# Designing a minibinder against an XdhC/CoxF maturation factor

Our target is a xanthine and CO dehydrogenase maturation factor of the XdhC/CoxF family, from Paracoccaceae.

Target sequence, possibly a single domain: MVVFGEGPEADGFAMLAAAAGYPVARPDRARPEEIDPRSAVVLFFHDHERELDILTAALDSDAFWIGAQGSRTAHARRCEGLQDRGVAKPAIDRVRGPIGLIPGTRDPRVLSISVLAEIIEAAR

Starting binder, 77 residues: GAERELRRLKRELKRLARKIRRLLRDFENDPDRYSPRVFAEFPRGTRALLAAARAEAALVDEQLARVRAERRRRGGQ

A model of the two together, with the target as the first chain:
Amino acid sequence: MVVFGEGPEADGFAMLAAAAGYPVARPDRARPEEIDPRSAVVLFFHDHERELDILTAALDSDAFWIGAQGSRTAHARRCEGLQDRGVAKPAIDRVRGPIGLIPGTRDPRVLSISVLAEIIEAAR
Amino acid sequence: GAERELRRLKRELKRLARKIRRLLRDFENDPDRYSPRVFAEFPRGTRALLAAARAEAALVDEQLARVRAERRRRGGQ
């Protein structure tokens, strides 16, 4: 798992994934050459511009799952931002949102479990 | 609204646990179909996640019991 973001959502997800036995990396920036097809990339950001920087770089990778926390409205804005940066629509369509097997939860612990479950389902 | 929110949280965790158990069952019934891309430990990791969902639900049950007991002491309800 490659986890981006600061705060209780990012910390909780990273701790859960590590406790479940999955490798977890928390880099300061997305390095596509270090993100392989066996990687899932998860963003728990509240800063729109930094989120777009990370997504743009992560979309140059072959990660099997790329997702970002946010409402449906936030996801639509995110996709517009990527389009404005010249990212092609097939790449934009790789970004999942809202994330989680049970979307719309507000509890950080349920969110972490729900997102990890979605990633596991996608990895099969 | 503490009790209502805790009941909602419990329902969400129970639903999530059922979905995770289904993923694990599908693997157990047809393990050759699954080729985990990132998760060499697919069944171990999935079992750990199921346990986490159940543990969180149990903590919510304890909180519900405390909220209900507190309400009885304060209001006689």
């Amino acid at each position: 798992m490659v986890v981006f973001g600061e705060g209780p959502e990012a910390d909780g997800f990273a701790m859960l994934a590590a406790a479940a036995g999955y490798p977890v990396a928390r880099p300061d920036r997305a390095r596509p050459e270090e993100i392989d097809p066996r990687s899932a990339v998860v963003l728990f950001f509240h800063d729109h511009e930094r989120e777009l920087d990370i997504l743009t770089a992560a979309l140059d990778s072959d990660a099997f799952w790329i997702g970002a926390q946010g409402s449906r409205t936030a996801h639509a804005r995110r996709c517009e931002g990527l389009q404005d940066r010249g990212v092609a629509k097939p790449a934009i369509d790789r970004v999942r949102g809202p994330i989680g097997l049970i979307p719309g939860t507000r509890d950080p612990r349920v969110l972490s479990i729900s997102v990890l479950a979605e990633i596991i389902e996608a990895a099969r | 609204g503490a009790e209502r929110e805790l009941r909602r949280l419990k329902r969400e965790l129970k639903r999530l646990a059922r979905k995770i158990r289904r993923l694990l069952r599908d693997f157990e019934n047809d393990p050759d179909r699954y080729s985990p891309r990132v998760f060499a430990e697919f069944p171990r990791g999935t079992r750990a996640l199921l346990a986490a969902a159940r543990a969180e639900a149990a903590l919510v049950d304890e909180q519900l019991a405390r909220v209900r007991a507190e309400r009885r002491r304060r209001g006689g309800q």

Every structure and every effect on binding here is a computer prediction, with nothing measured.

## Step 1: L16F

We begin in the binder's first helix, where L16 rests against target residues I102, I113 and S114, and swap in phenylalanine. This is predicted to impair binding severely. The variant cannot be placed reliably on the target, probably because a rigid ring is too bulky for the space leucine fills.

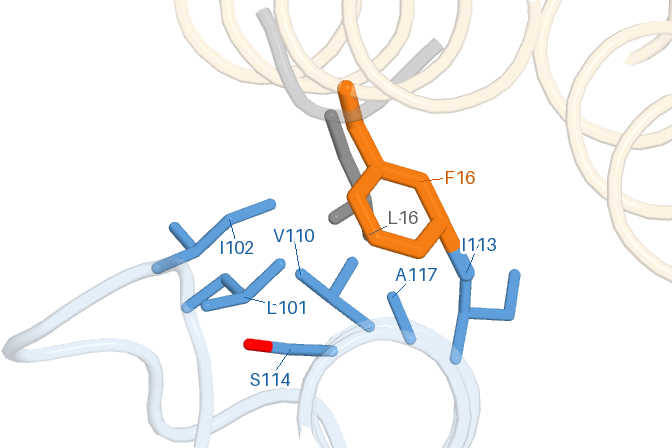
Binder L16F near target I102, I113 and S114, with the old side chain gray, the new one orange and target residues blue. Each close-up shows one of several predicted models, with close polar atoms joined by dashes; the text follows the consensus of the predictions, so the two can differ.

## Step 2: F39M

Next we put methionine at F39, a second-helix residue with no consistent target contact. The change is predicted to impair binding, and the binder's position becomes uncertain. Contacts don't explain this, though the ring might support the binder's own fold.

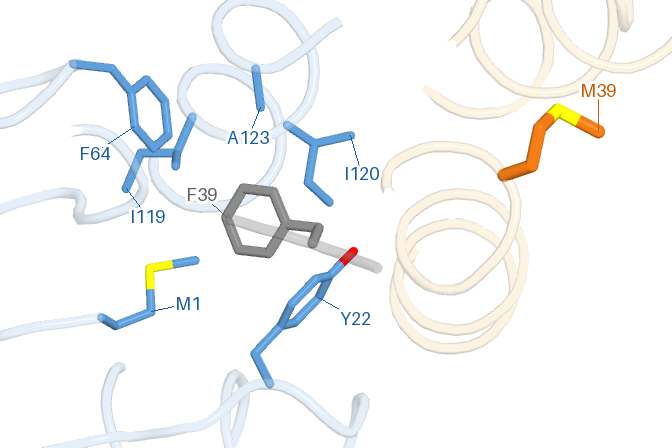
F39M, overlaid on the earlier pose, near target Y22, F64 and I120.

## Step 3: L9A, L13V and L49W

Now three leucines change. L9 touches target D107 and V110, L13 also meets V110, and L49 sits among the target's L16, I113, L116 and A117. Together, the substitutions are predicted to impair binding greatly, leaving no dependable model of the complex. Shorter side chains may uncover V110, or tryptophan may crowd a nonpolar patch; we can't separate the two.

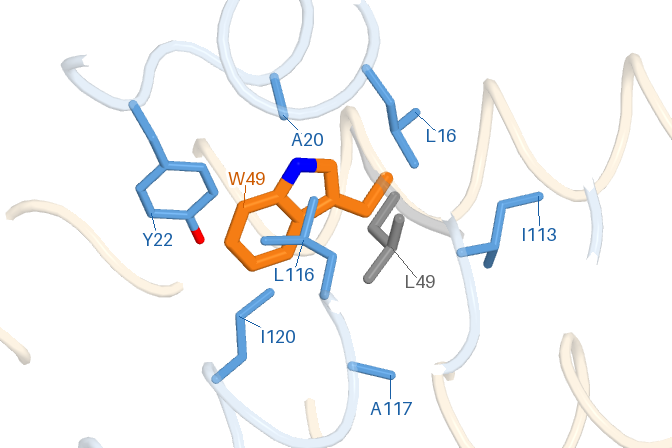
L49W, overlaid on the earlier pose, among target L16, I113, L116 and A117.

## Step 4: E12Y, R15E, F39H and T46F

Binder E12 hydrogen-bonds to target T105, and R15 lies against I102. F39 has no regular partner, while T46 grazes target Y22 and I120. Replacing all four is predicted to impair binding. No clear pose emerges, and the added bulk, the reversed charge or the loss of F39 could each be responsible.

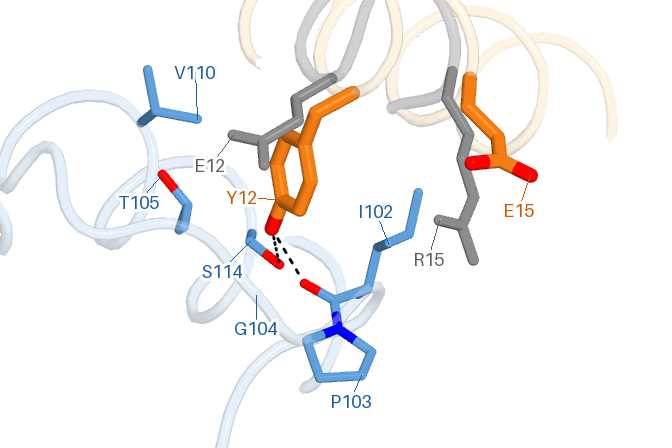
E12Y and R15E beside target I102 through T105.

## Step 5: E56D

In the second helix, E56 lies along target R109 and forms a salt bridge with it. Aspartate keeps the charge and removes one methylene. That alone is predicted to impair binding sharply, with no trustworthy placement. The likely lesson is that this position needs enough length to reach R109.

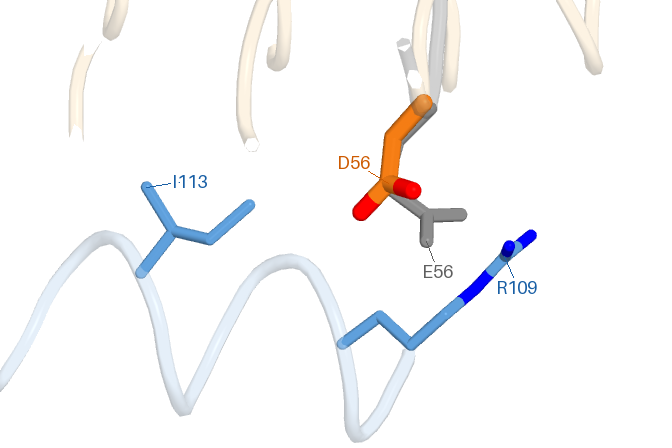
E56D with target R109 and I113.

## Step 6: S35A, R37E, G45S and L49N

Binder S35, in the connecting loop, brushes target A123 and R124. R37 touches target R38 and F64, with a backbone hydrogen bond to R38. G45 skims target A20 and Y22, and L49 occupies the nonpolar patch around I113. We see a large predicted impairment of binding, and the pose is unresolved. Burying a polar asparagine at 49 is a plausible cause, though it isn't tested alone.

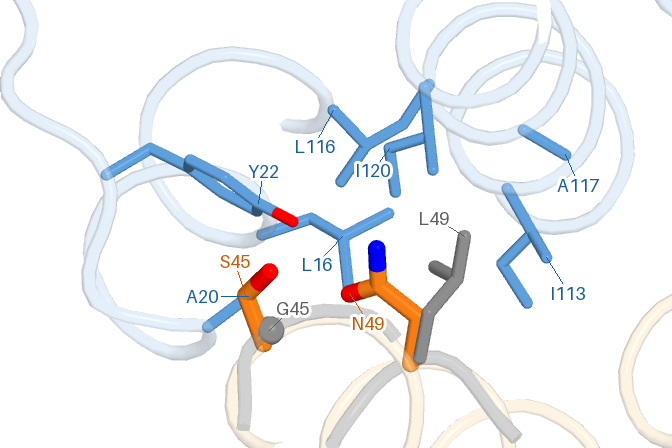
L49N and G45S, overlaid on the earlier pose, near target A20, Y22, I113 and L116.

## Step 7: E12Q, G45S and R66A

Still on the starting sequence, we change E12, the partner of target T105; G45, just within reach of target A20 and Y22; and R66, which makes no lasting contact. The combination is predicted to improve binding and becomes the working design.

Q12 now leans on target V110, S45 packs against and hydrogen-bonds to Y22, and A66 stays off the interface. Binder L9 loses V110, and R37 loses its backbone hydrogen bond. A neutral amide near nonpolar surface and a new bond from serine could both help, but neither is isolated.

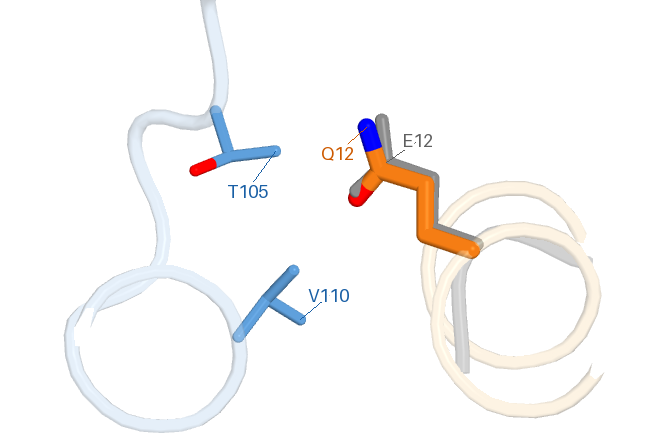
E12Q with target T105 and V110.

## Step 8: E5N, R15K, I20M and A52L

Binder E5 has no steady partner, R15 meets target I102, I20 covers A117, and A52 lightly touches the target's L16 and I113. This set is predicted to impair binding substantially. We get no credible complex to inspect, but longer side chains at 20 and 52 may hold the helices away from the target.

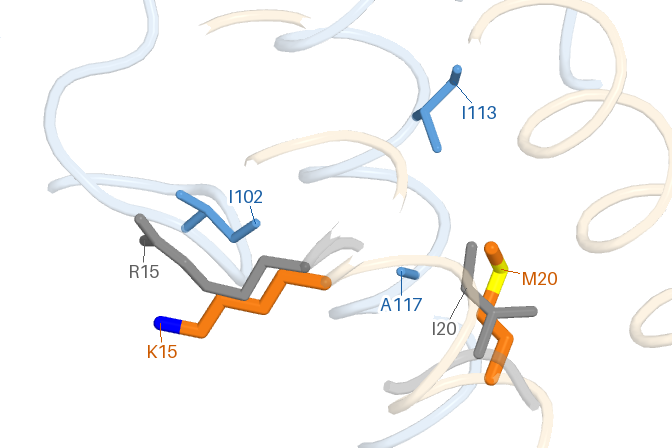
I20M and R15K near target I102, I113 and A117.

## Step 9: D26S, A53P, E56D and Q63R

Here binder D26 forms a salt bridge with target R124, A53 sits against I113, E56 pairs with R109, and Q63 grazes that same arginine. Predicted binding is badly impaired, with no settled pose. E56D was already costly alone, and proline probably adds trouble by interrupting the helix's backbone hydrogen bonds.

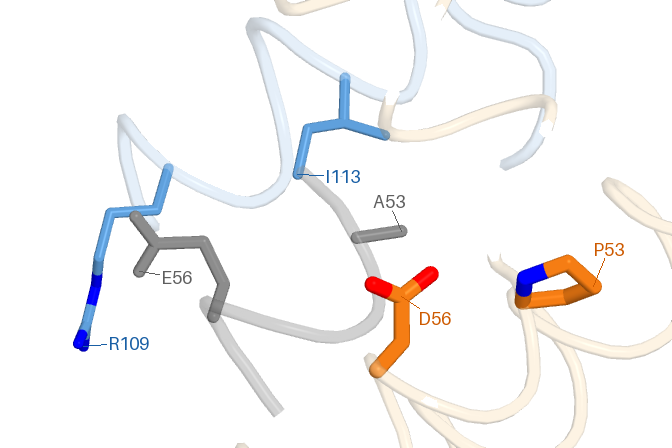
E56D and A53P, overlaid on the earlier pose, with target R109 and I113.

## Step 10: L16N, S35G, P36I and A40T

We return to binder L16, against target I102, I113 and S114, and also change three residues around the turn. S35 skims target A123, P36 skims target R38, and A40 has no consistent contact. The four are predicted to impair binding heavily, and the placement is again unreliable. With step 1, this suggests that position 16 needs both leucine's shape and its nonpolar character, although the altered turn may contribute.

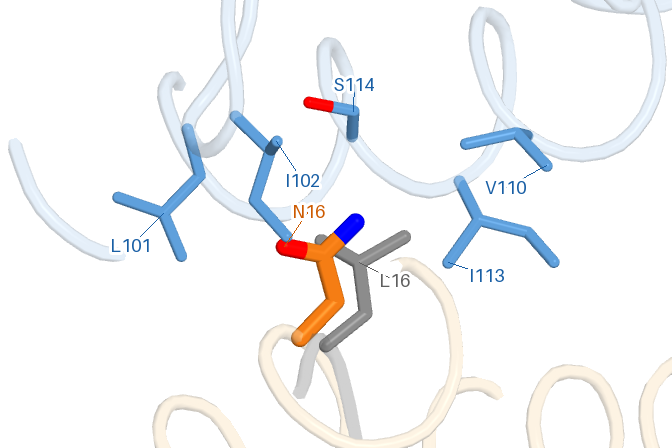
L16N, overlaid on the earlier pose, near target I102, I113 and S114.

## Step 11: L9Q

In the working design, L9 touches only target D107. Glutamine here is predicted to improve binding, and we carry it forward.

Q9 reaches both D107 and V110. Nearby, binder Q12 gains contact with target T105 and a hydrogen bond to the backbone of G104, while K19 picks up I102. A long polar side chain probably suits this boundary between charged and nonpolar surface, letting the helix settle against the target's loop.

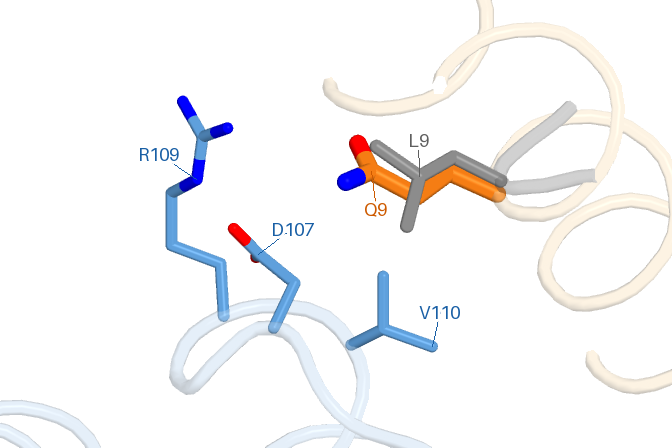
L9Q with target D107, R109 and V110.

## Step 12: R15K

Now we try lysine alone at R15, which rests on target I102. Predicted binding is essentially unchanged, so the working design keeps arginine. K15 makes the same contact, presumably because either residue offers a long hydrocarbon stem. That makes R15K an unlikely culprit in step 8.

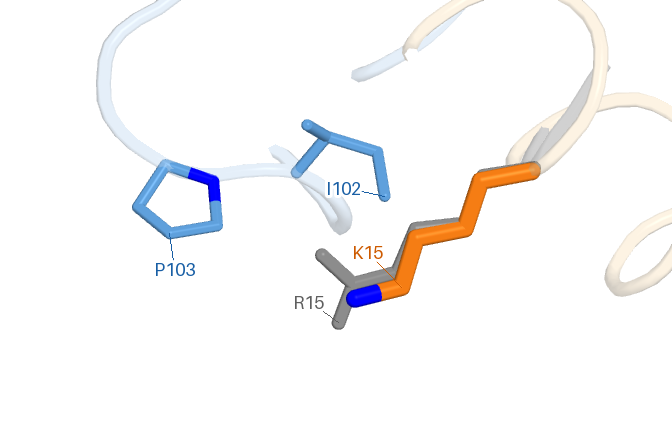
R15K beside target I102 and P103.

## Step 13: Q9L, Q12E and D26E

Q9 contacts target D107 and V110. Q12 touches I102, T105 and V110 and bonds to the G104 backbone, while D26 currently has no stable partner. Restoring the original residues at 9 and 12 while lengthening 26 is predicted to impair binding strongly.

L9 keeps only V110, E12 keeps only I102, and binder K19 and A53 lose contacts. New salt bridges, from binder E26 to target R124 and binder R22 to target E121, evidently don't compensate. Losing the glutamines is the likely problem; for one thing, a charged glutamate cannot donate a hydrogen bond as an amide can.

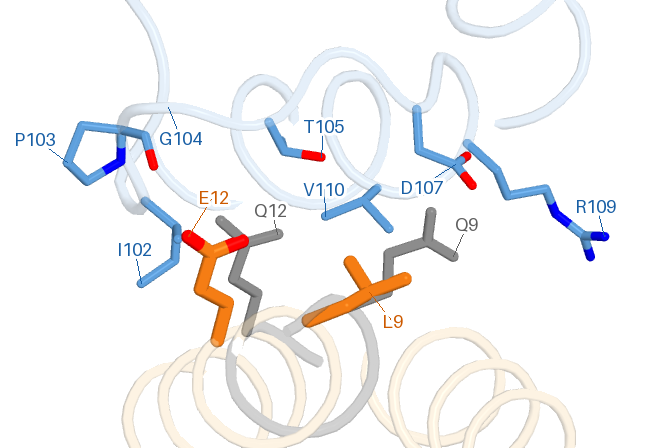
Q12E and Q9L near target I102, G104, T105, D107 and V110.

## Step 14: R8E

Binder R8 hydrogen-bonds to the target's G104 backbone and lies against R106, bringing like charges together. Reversing its charge has little predicted effect on binding, and R8 stays. E8 finds no regular partner, and binder V38 loses target F64. Relief from repulsion may simply cancel the lost contacts.

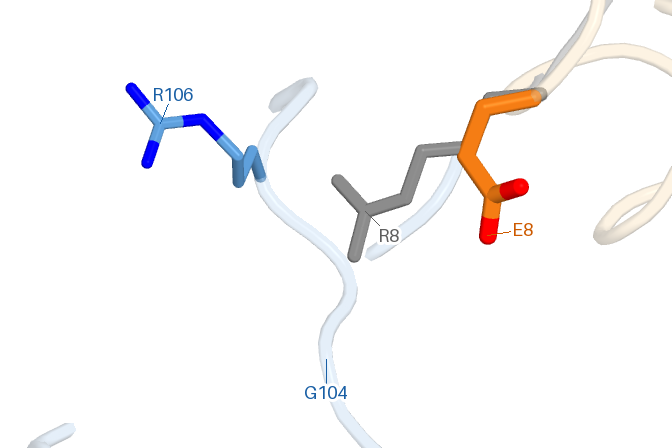
R8E with target G104 and R106.

## Step 15: D26E, V38E, F42L and E56Q

Binder D26 lacks a steady contact, V38 touches target F64 and A123, and F42 rests on I120. E56 pairs with target R109 but also lies near the negative D107. These substitutions are predicted to improve binding, and all four join the working design.

E26 bridges to target R124, while E38 and L42 touch the target only lightly. Binder F27 now meets I120 and R124, perhaps using room left by F42. Q56 still lies along R109 without a salt bridge, suggesting that length matters more than charge there. On the other side of the ledger, Q12 loses V110 and binder R37 sits near the like-charged target R38. No single substitution can claim the gain.

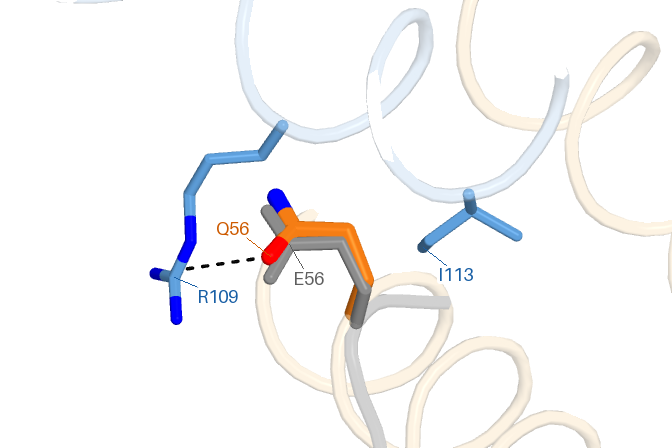
E56Q with target R109 and I113.

## Step 16: R15I, L42Y and T46F

R15 lies on target I102, L42 brushes target Y22, I120, A123 and R124, and T46 just reaches I120. This trio is predicted to impair binding by a wide margin.

I15 hardly meets I102, and Y42 has no steady contact. F46 packs against I120 and binder E38 and F39 gain contacts, but F27 loses both I120 and R124. The new rings may displace F27, and isoleucine may be too short at 15.

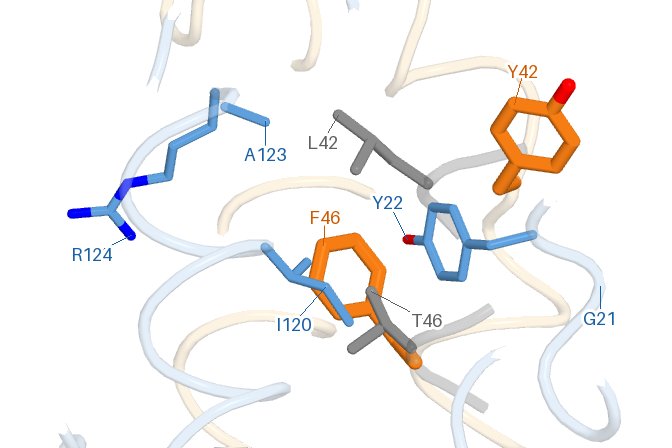
L42Y and T46F near target Y22, I120, A123 and R124.

## Step 17: Q12E, I20L, F27N and L42I

Q12 contacts target I102 and T105 and bonds to the G104 backbone. Binder I20 covers A117, F27 lies on I120 and R124, and L42 makes only glancing contacts. The result is a steep predicted impairment of binding.

E12 keeps its packing but loses the hydrogen bond, L20 scarcely reaches A117, and N27 has no stable partner. Gains such as I42 against target A123 and a salt bridge from binder E5 to target R106 appear too small to offset these losses.

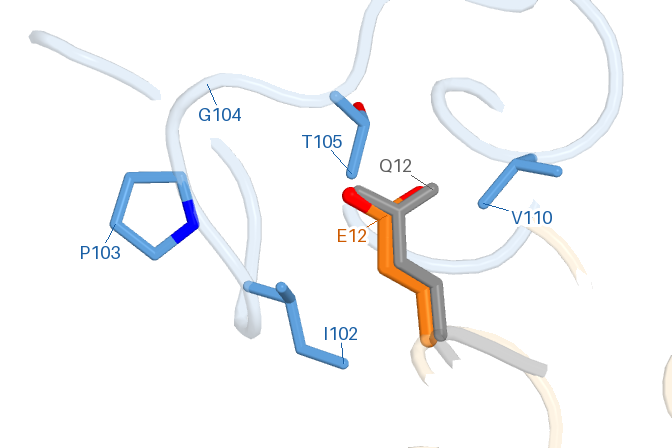
Q12E near target I102, G104 and T105.

## What this target wants from a binder

The best design comes from step 15 and carries L9Q, E12Q, D26E, V38E, F42L, G45S, E56Q and R66A. It is predicted to bind far better than the starting design, with a confidently modelled interface.

Final sequence: GAERELRRQKRQLKRLARKIRRLLREFENDPDRYSPREFAELPRSTRALLAAARAQAALVDEQLAAVRAERRRRGGQ

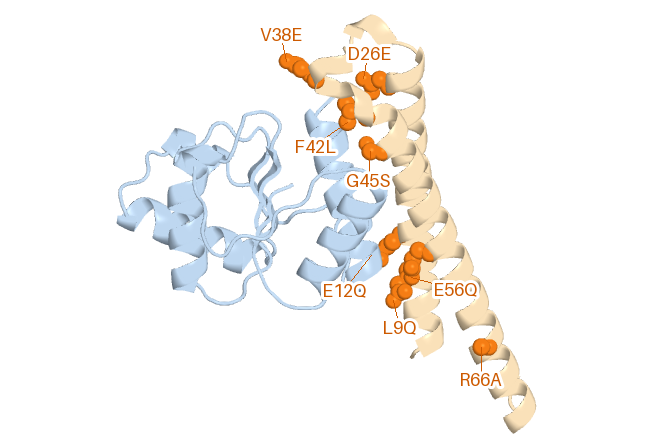
The final complex, with the target pale blue, the binder pale orange and side chains that differ from the start as orange spheres.

The predictions favor a closely fitted nonpolar core along the target helix from V110 to I120. Binder L16 and L49 carry its center, supported by L13, I20, A48 and A53, with F27 covering I120.

Around that core, they favor long, neutral, polar side chains: Q9 by target D107, Q12 by the G104 backbone, and Q56 along R109. Position 15 accepts arginine or lysine against target I102. Binder S45 offers a hydroxyl to target Y22, and E26 offers a negative charge to R124. Of the retained substitutions, only L9Q is tested alone, so the others are less certain.

The predictions argue most directly against phenylalanine at binder position 16, aspartate at 56 and methionine at 39. Grouped changes also caution against bulky or polar replacements in the core, proline within a helix, and giving up packing or a backbone hydrogen bond for extra salt bridges at the edge.